# Reading a Nanobody Interface, Side Chain by Side Chain

The target was 2,3-diketo-5-methylthio-1-phosphopentane phosphatase from Hyphomicrobiales. The site was a largely helical surface with adjoining loops, where nonpolar side chains sat among charged ones.

Target sequence: MQVFSDFDGTISIQDVTDIVLSCFADSQWEDIEQEWKDGRIGSAECMRRQIPLIRATRHELDALLDTVAIDPGFVAFRDYCSESGLPVTVVSDGVDYFIRHVLALNGIRDLPVIANILTHRGVEGQDTYALAPSAATAGCSAGSGVCKCKVIGGIERQIYIGDGRSDFCVSGRAGLVFAKGKLAEYCRDQGISYIAFDDFTDLIPKMQAALPGIARAPRALLQSSIA

Starting nanobody: EVQLVESGGGVVQPGGSLRLSCAASGFTLGEFVSYWYRQAAGIERELIASIYLDSATHYVDSVKGRFTISRDNSENTMYLQMNSLRAEDTGLYYCATKDISDKDSKRVWGQGTLVTVSS

Predicted complex (target, then binder):
Amino acid sequence: MQVFSDFDGTISIQDVTDIVLSCFADSQWEDIEQEWKDGRIGSAECMRRQIPLIRATRHELDALLDTVAIDPGFVAFRDYCSESGLPVTVVSDGVDYFIRHVLALNGIRDLPVIANILTHRGVEGQDTYALAPSAATAGCSAGSGVCKCKVIGGIERQIYIGDGRSDFCVSGRAGLVFAKGKLAEYCRDQGISYIAFDDFTDLIPKMQAALPGIARAPRALLQSSIA
Amino acid sequence: EVQLVESGGGVVQPGGSLRLSCAASGFTLGEFVSYWYRQAAGIERELIASIYLDSATHYVDSVKGRFTISRDNSENTMYLQMNSLRAEDTGLYYCATKDISDKDSKRVWGQGTLVTVSS
């Protein structure tokens, strides 16, 4: 049993990619965003087209990323998971460099991250950026939200933590779902079982209460008497 | 009600300076991305500057080094300092904001303030 968590708006307070694009990208990125919102393209295609629009030096990008806040309870949550033998993996439609930079600011350097890969070339103050899919998400035709469903092995046995649209597919299949924001609304509307949480401090006791039922239910589940 | 109100536009000679203000009400600017746009007669509105958390600024090439975007969170107001003004800077100037905590949010727009650069 493992924990899989979205990053943007779940671990981070805000969507990091939206911050970067809002601050540094040509305004065309919003038209591309609208194509994604309209369902005309997947999030991988959306991101691949948006990232080259960033106009910032590496130093300016890092300075912006230094301002990104994470949920203050996340470090304690990671420690709880480590002590409980629950591996944590970040699964995100976002950008690996952004995620790793923000995690490193909080002393977190060892979590696996499955996200899009940022490439960067800086020559004489001219910085260019591009995005490639990770090997785990390469070849996904449906877009990243569906890709999360396909890259999480044994998803029906896993814990998922999320907040938004990219998490909708996973929430219908994961063994235990912790949800806030739009994901919680979606789960309620669709009749999907989930545990609501406000932040990672709030999540810890809720996960503790759920673990014996999932990890160690020594019980009638083996006899199919869950009802 | 959420509002943005620009002020500080006027007539100025080439080479002159103006400082535009955009006062926000109904929300707190400090958590939003703040923008200045300009619209010359007969063309589309263009983004010219943006700021987030006073540390992340962006300018289009035509205004770099001449214009400075800033924000005073205690006054809930953003500013555009425009120096070395040129005739081509003439137009309507709009402030805007975006709540990046909501991926579906739309920009909130001010009504515009006119800047005329002429002798």
């Amino acid at each position: 049993m493992q924990v899989f968590s979205d990053f943007d708006g779940t671990i981070s307070i805000q969507d990091v990619t939206d911050i970067v694009l809002s601050c540094f990208a040509d305004s065309q990125w919003e038209d591309i965003e609208q194509e994604w919102k309209d369902g005309r393209i997947g999030s991988a295609e959306c991101m691949r087209r948006q990232i080259p629009l960033i106009r910032a030096t590496r130093h300016e990008l890092d300075a912006l990323l230094d301002t990104v806040a994470i949920d203050p309870g996340f470090v304690a949550f990671r420690d709880y998971c480590s002590e409980s033998g629950l591996p944590v993996t970040v699964v995100s439609d976002g950008v690996d460099y952004f995620i790793r930079h923000v995690l490193a600011l909080n002393g977190i350097r060892d979590l696996p991250v499955i996200a899009n890969i940022l490439t960067h070339r800086g020559v004489e103050g001219q910085d260019t950026y591009a995005l490639a899919p990770s090997a785990a998400t390469a070849g996904c035709s449906a877009g990243s939200g569906v890709c999360k469903c396909k890259v999480i092995g044994g998803i029906e046995r896993q814990i998922y933590i999320g907040d938004g649209r990219s998490d909708f597919c996973v929430s219908g299949r994961a063994g235990l779902v912790f949800a806030k924001g739009k994901l919680a609304e979606y789960c309620r509307d669709q009749g999907i079982s989930y545990i609501a949480f406000d932040d990672f401090t709030d999540l810890i006791p809720k996960m503790q209460a759920a673990l014996p039922g999932i990890a160690r239910a020594p019980r009638a589940l083996l006899q199919s008497s869950i009802a | 009600e959420v509002q943005l109100v620009e002020s500080g536009g006027g007539v100025v000679q080439p080479g002159g300076s103006l400082r535009l203000s955009c006062a926000a009400s109904g929300f707190t600017l400090g958590e939003f991305v703040s923008y200045w746009y300009r619209q010359a007669a007969g063309i589309e509105r263009e983004l010219i500057a943006s700021i987030y958390l006073d540390s992340a600024t962006h300018y289009v090439d035509s205004v770099k080094g001449r214009f400075t975007i800033s924000r005073d969170n205690s006054e809930n107001t953003m500013y555009l300092q425009m120096n070395s003004l040129r005739a081509e800077d003439t137009g309507l100037y709009y402030c805007a904001t975006k709540d990046i905590s909501d991926k579906d949010s739309k920009r909130v727009w001010g009504q515009g303030t006119l800047v005329t650069v002429s002798s």

All structures and binding outcomes here were computed from modelled interfaces, not measured. Residues are numbered sequentially along each chain, without an antibody numbering scheme.

In the starting model, the nanobody's CDR2 loop lay against the target's Ile19, Cys23, Arg55, Leu64 and Thr67. CDR1 touched target Ser22, while CDR3 formed salt bridges with target Asp15, Glu30, Lys37 and Lys182. Each variant was built from and compared with the baseline, meaning the best design up to that point.

## 1. V33L+D104N

In terms of predicted binding, V33L+D104N was neither a gain nor a loss. In CDR1, Val33 had rested on target Ser22, and the longer leucine also reached Cys23. In CDR3, neutral Asn104 gave up the aspartate's salt bridges to target Lys37 and Lys182, only grazing Lys37. The binder's Tyr52, Ile100 and Lys103 lost contacts too. Extra packing may have offset these losses, but neither edit was kept.

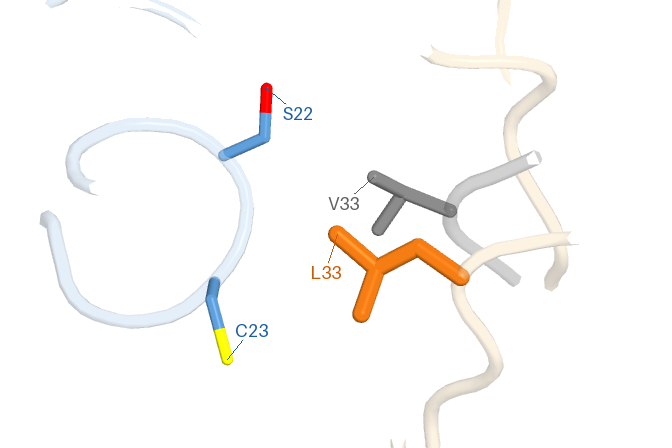
V33L beside target Ser22 and Cys23, with the old side chain gray, the new one orange and target residues blue. These views use one predicted model apiece and draw its polar contacts as dashes; some don't hold up in repeat predictions, and the text doesn't count them.

## 2. L29I+H58F+K103R

Consider L29I+H58F+K103R, which was predicted to worsen binding. The binder's Leu29 had made no consistent contact, but His58 had leaned on target Arg55, and Lys103 had paired with target Asp15 while hydrogen bonding through its backbone to target Lys37. The variant could not be placed reliably on the target, so no new contacts explained the decline.

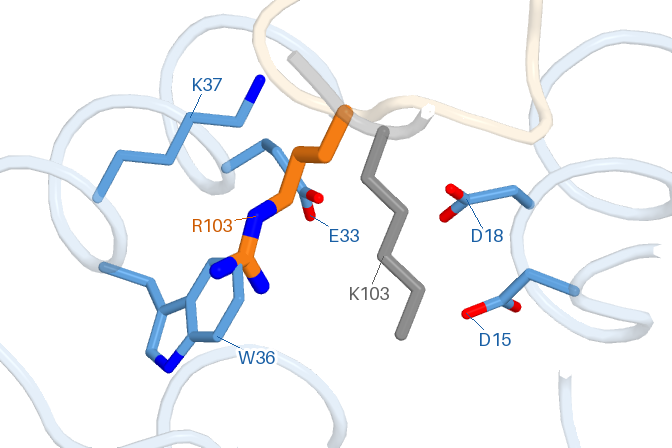
K103R overlaid on the baseline's pose, near target Asp15, Asp18 and Lys37.

## 3. Y35E+A56Y

Following Y35E+A56Y, the nanobody was expected to bind more weakly. Its Tyr35 had brushed target Ser22, and Ala56 had sat against target Leu64. No dependable binding arrangement emerged for the variant. A new charge at 35 or a bulky ring at 56 might have fitted poorly, though their effects could not be separated.

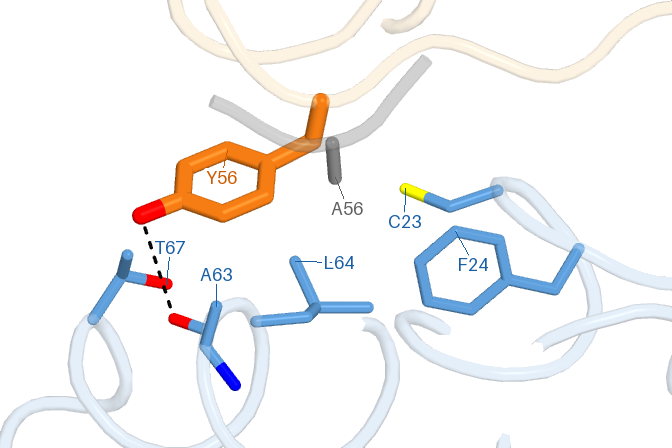
A56Y with target Phe24, Ala63 and Leu64.

## 4. L53I+H58Y

For modelled binding, L53I+H58Y was a step backward from the baseline. Both edits fell in CDR2, where Leu53 had touched target Thr67 and His58 target Arg55. Isoleucine branches closer to the backbone than leucine, and tyrosine is larger than histidine, so either could have disturbed the fit. The variant's position was too uncertain to tell, and the starting design remained the baseline.

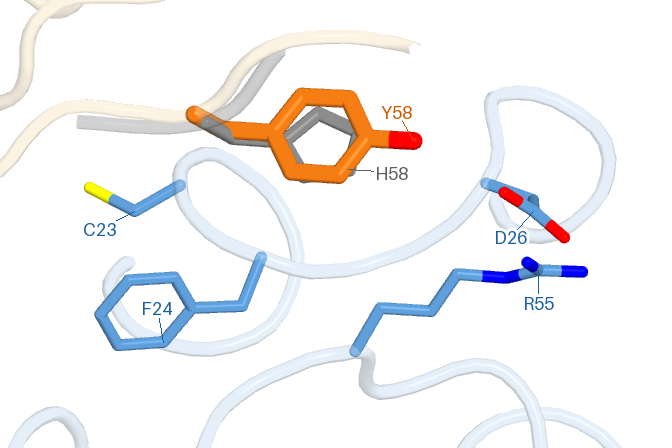
H58Y superimposed on the baseline's pose, near target Phe24, Asp26 and Arg55.

## 5. I100V+R107K

Take I100V+R107K, which greatly improved predicted binding. In CDR3, the smaller Val100 stayed against target Ile19 but let go of Gln14, while Lys107 preserved the salt bridge that arginine had made with target Glu30. Elsewhere in the loop, the binder's Lys98 gained a salt bridge to target Asp18.

Trimming these side chains may have let the loop settle into better charge pairing, although neither edit was tested alone. Both were carried into the new baseline.

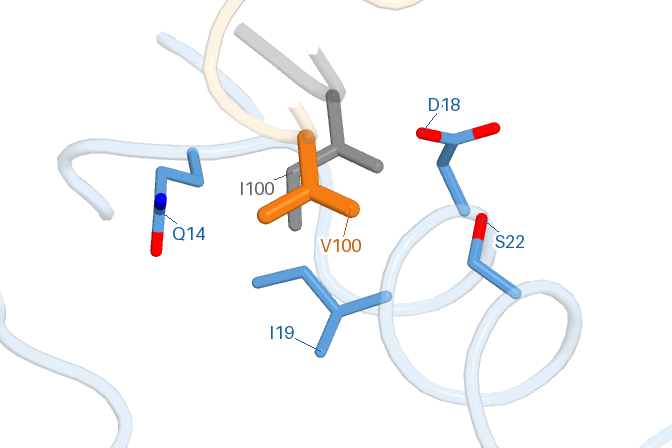
I100V among target Gln14, Asp18, Ile19 and Ser22.

## 6. Y35F+K107N

After Y35F+K107N, computed binding was far weaker. In the new baseline, the binder's Tyr35 lay against target Ser22 and hydrogen bonded to its backbone, while Lys107 paired with target Glu30. Phenylalanine lacks the hydroxyl for that hydrogen bond, and asparagine lacks the charge for that pairing. Either loss could have mattered, but there was no trustworthy model of the complex to check.

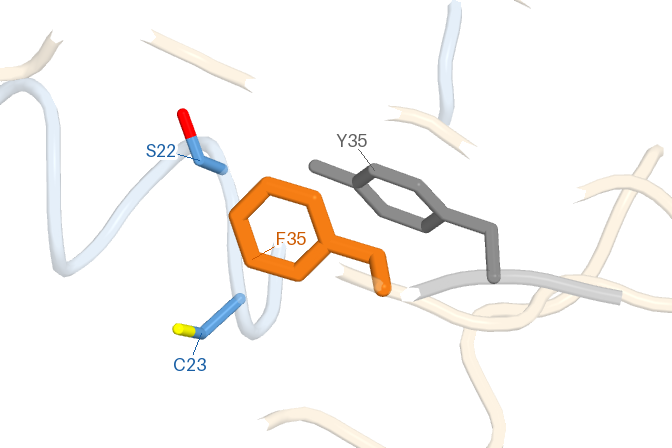
Y35F next to target Ser22 and Cys23.

## 7. V33S+K107Y

In predicted binding, V33S+K107Y was a large step backward. The binder's Val33 had nestled against target Ser22 and Cys23, and serine offered less nonpolar surface there. Tyrosine at 107 removed the positive charge facing target Glu30. Both were plausible costs, though the variant's placement remained unresolved.

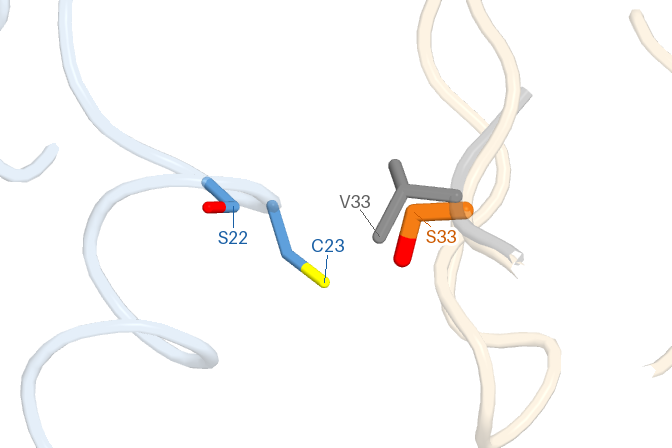
V33S laid onto the baseline's pose, beside target Ser22 and Cys23.

## 8. Y35T+V100Y+S101Y

Consider Y35T+V100Y+S101Y, which worsened modelled binding. The binder's short Thr35 only skimmed target Ser22, without the tyrosine's hydrogen bond. Tyr100 met target Gln14 where valine had met Ile19, and Tyr101 found no lasting partner where serine had grazed Gln14.

The whole nanobody shifted. It gained some packing around target Gln14, Ile19 and Cys23, but its Tyr52 left target Cys23, His58 left target Arg55, and Asp104 lost its salt bridge to target Lys37. The new contacts apparently did not make up for the old.

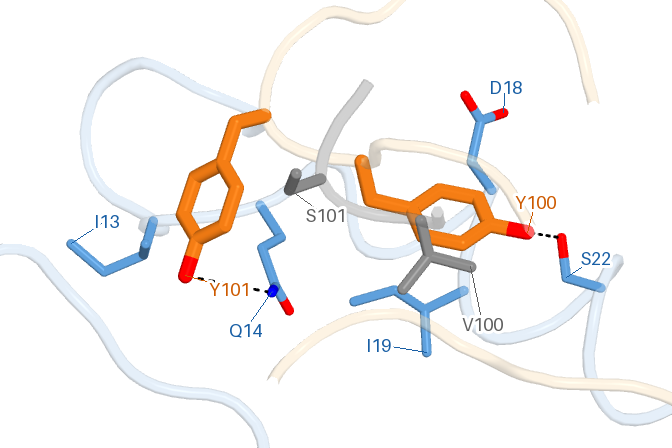
V100Y+S101Y near target Gln14, Asp18 and Ile19.

## 9. S101Y

With S101Y alone, the nanobody was predicted to bind more weakly. Tyrosine turned this CDR3 position's glancing contact with target Gln14 into fuller packing. Meanwhile, the binder's Ala56 gained contact with target Phe24, and Tyr35 stopped packing against target Ser22. This exchange did not clearly explain the result, but it showed that more contact at the edited residue need not help the design.

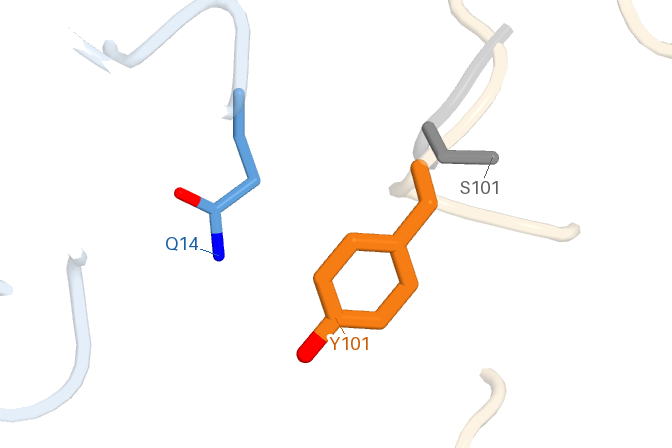
S101Y beside target Gln14.

## 10. Y52I+V100Y

For computed binding, Y52I+V100Y was a major setback. The ring of CDR2's Tyr52 had spanned target Ile19, Cys23 and Leu64, a nonpolar patch whose Ile19 also met the binder's Val100. The variant had no convincing docked position. Isoleucine may have covered too little of the patch, and tyrosine at 100 may have been too bulky for its edge.

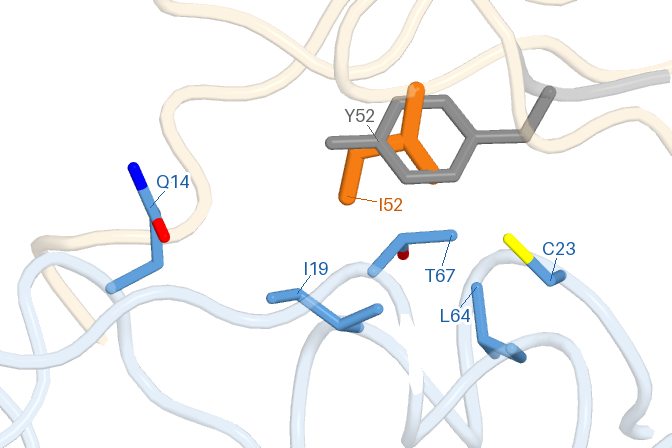
Y52I with target Ile19, Cys23 and Leu64.

## 11. T28S+F32L+H58R

Take T28S+F32L+H58R, which was predicted to improve binding. CDR1 positions 28 and 32 had no stable contact with the target before or after. In CDR2, His58 had lain against target Phe24 and Arg55, hydrogen bonding to the backbone of Arg55. Arg58 kept the packing, bonded to the backbone of Phe24 instead, and added a salt bridge to target Asp26.

Arginine's reach and positive charge offered the likeliest explanation, though indirect help from the CDR1 edits could not be excluded. All three joined the baseline.

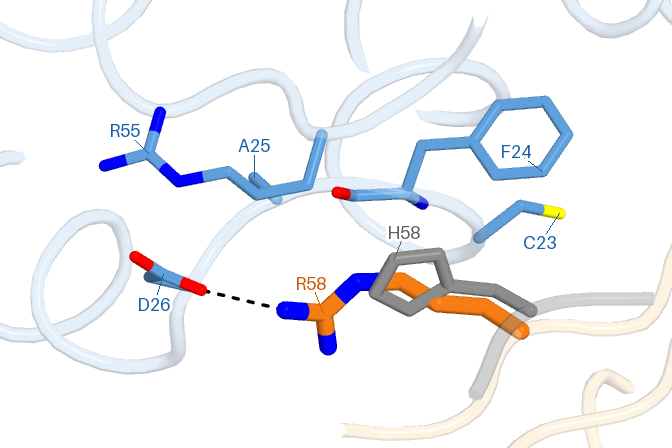
H58R among target Phe24, Asp26 and Arg55.

## 12. T57Y+R58T+K107R

Following T57Y+R58T+K107R, expected binding was weaker. The binder's Tyr57 settled against target Phe24 and Glu60, where threonine had only brushed Phe24. Arg107 kept the salt bridge to target Glu30, touched Ser27 and hydrogen bonded to the backbone of Ala25. The binder's Leu47 and Tyr59 also gained contacts.

However, Thr58 retained none of the arginine's interactions, and Lys98 lost its pairing with target Asp18. Those losses seem to have outweighed the additions.

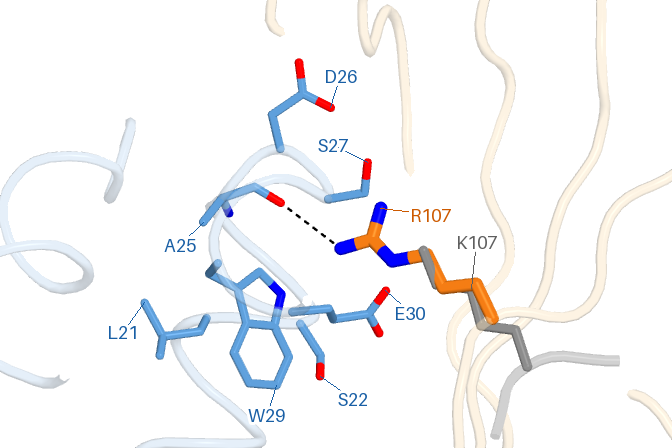
K107R near target Ala25, Ser27 and Glu30.

## 13. Y52I

In terms of predicted binding, Y52I was a large step down from the baseline. The binder's Tyr52 had covered target Ile19, Cys23 and Leu64, and the isoleucine version could not be positioned with any certainty. This time the edit stood alone, so the drop belonged to position 52. Nonpolar character was apparently not enough without the tyrosine's broad, flat ring.

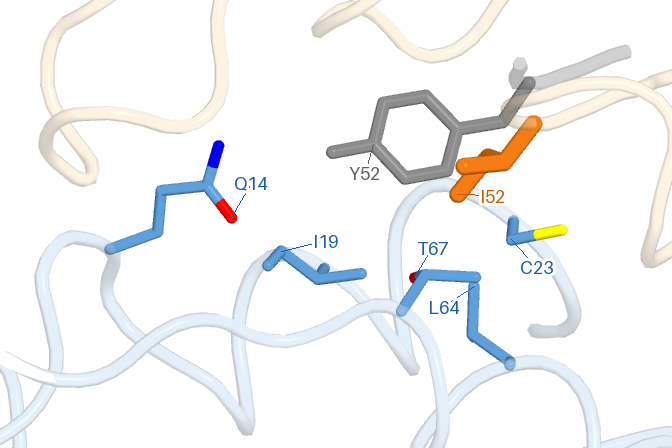
Y52I amid target Gln14, Ile19, Cys23, Leu64 and Thr67.

## 14. A56I

Consider A56I, which strengthened modelled binding. In CDR2, Ala56 had scarcely reached target Phe24 and Leu64. Isoleucine pressed against both and against Ala63, probably filling nonpolar space that a methyl group left open. The binder's Tyr52 lost contact with target Ile19, but the net effect was favorable and the edit was kept.

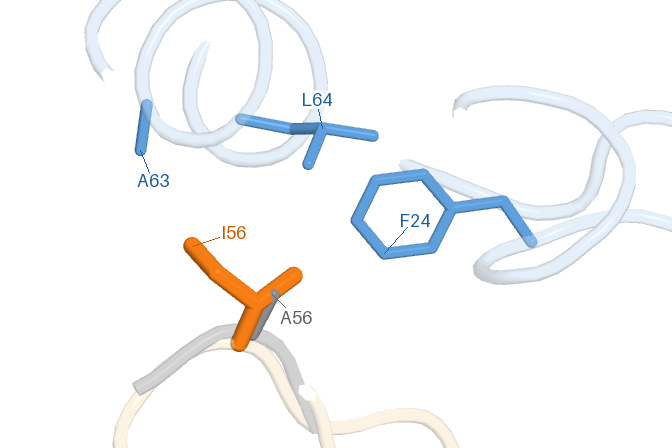
A56I beside target Phe24, Ala63 and Leu64.

## The resulting design

The best design overall carried T28S+F32L+A56I+H58R+I100V+R107K. It was predicted to bind far better than the start, with a confidently modelled interface.

Final sequence: EVQLVESGGGVVQPGGSLRLSCAASGFSLGELVSYWYRQAAGIERELIASIYLDSITRYVDSVKGRFTISRDNSENTMYLQMNSLRAEDTGLYYCATKDVSDKDSKKVWGQGTLVTVSS

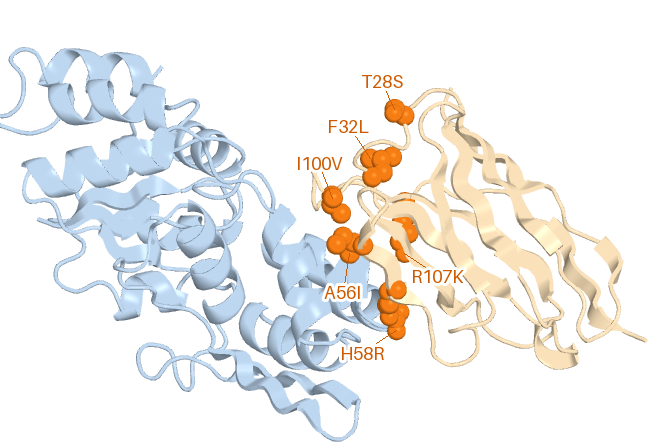
The final complex, with the target pale blue, the nanobody pale orange and side chains that differ from the start as orange spheres.

## What this target wants from a binder

The predictions favored close nonpolar packing at the heart of the site. On the binder, that meant an aromatic Tyr52 over target Cys23 and Leu64, a branched Ile56 against target Phe24, Ala63 and Leu64, and a compact Val100 on target Ile19. The binder's Val33 and Leu53 added packing, while Tyr35 and Ser50 hydrogen bonded to the target backbone at Ser22 and Cys23.

Around that core, they favored positive side chains facing acidic ones. The binder's Arg58, Lys98, Lys103 and Lys107 paired with target Asp26, Asp18, Asp15 and Glu30, respectively, and its Asp104 supplied the reverse pairing with target Arg165.

The clearest things to avoid were isoleucine at binder position 52 and tyrosine at 101, each tested alone. Combined edits also argued, less directly, against replacing Tyr35, removing the charge at 107, shortening Arg58 or putting a large ring at 100. Overall, the predictions favored edits that extended the interface while preserving its core packing and charge pairing.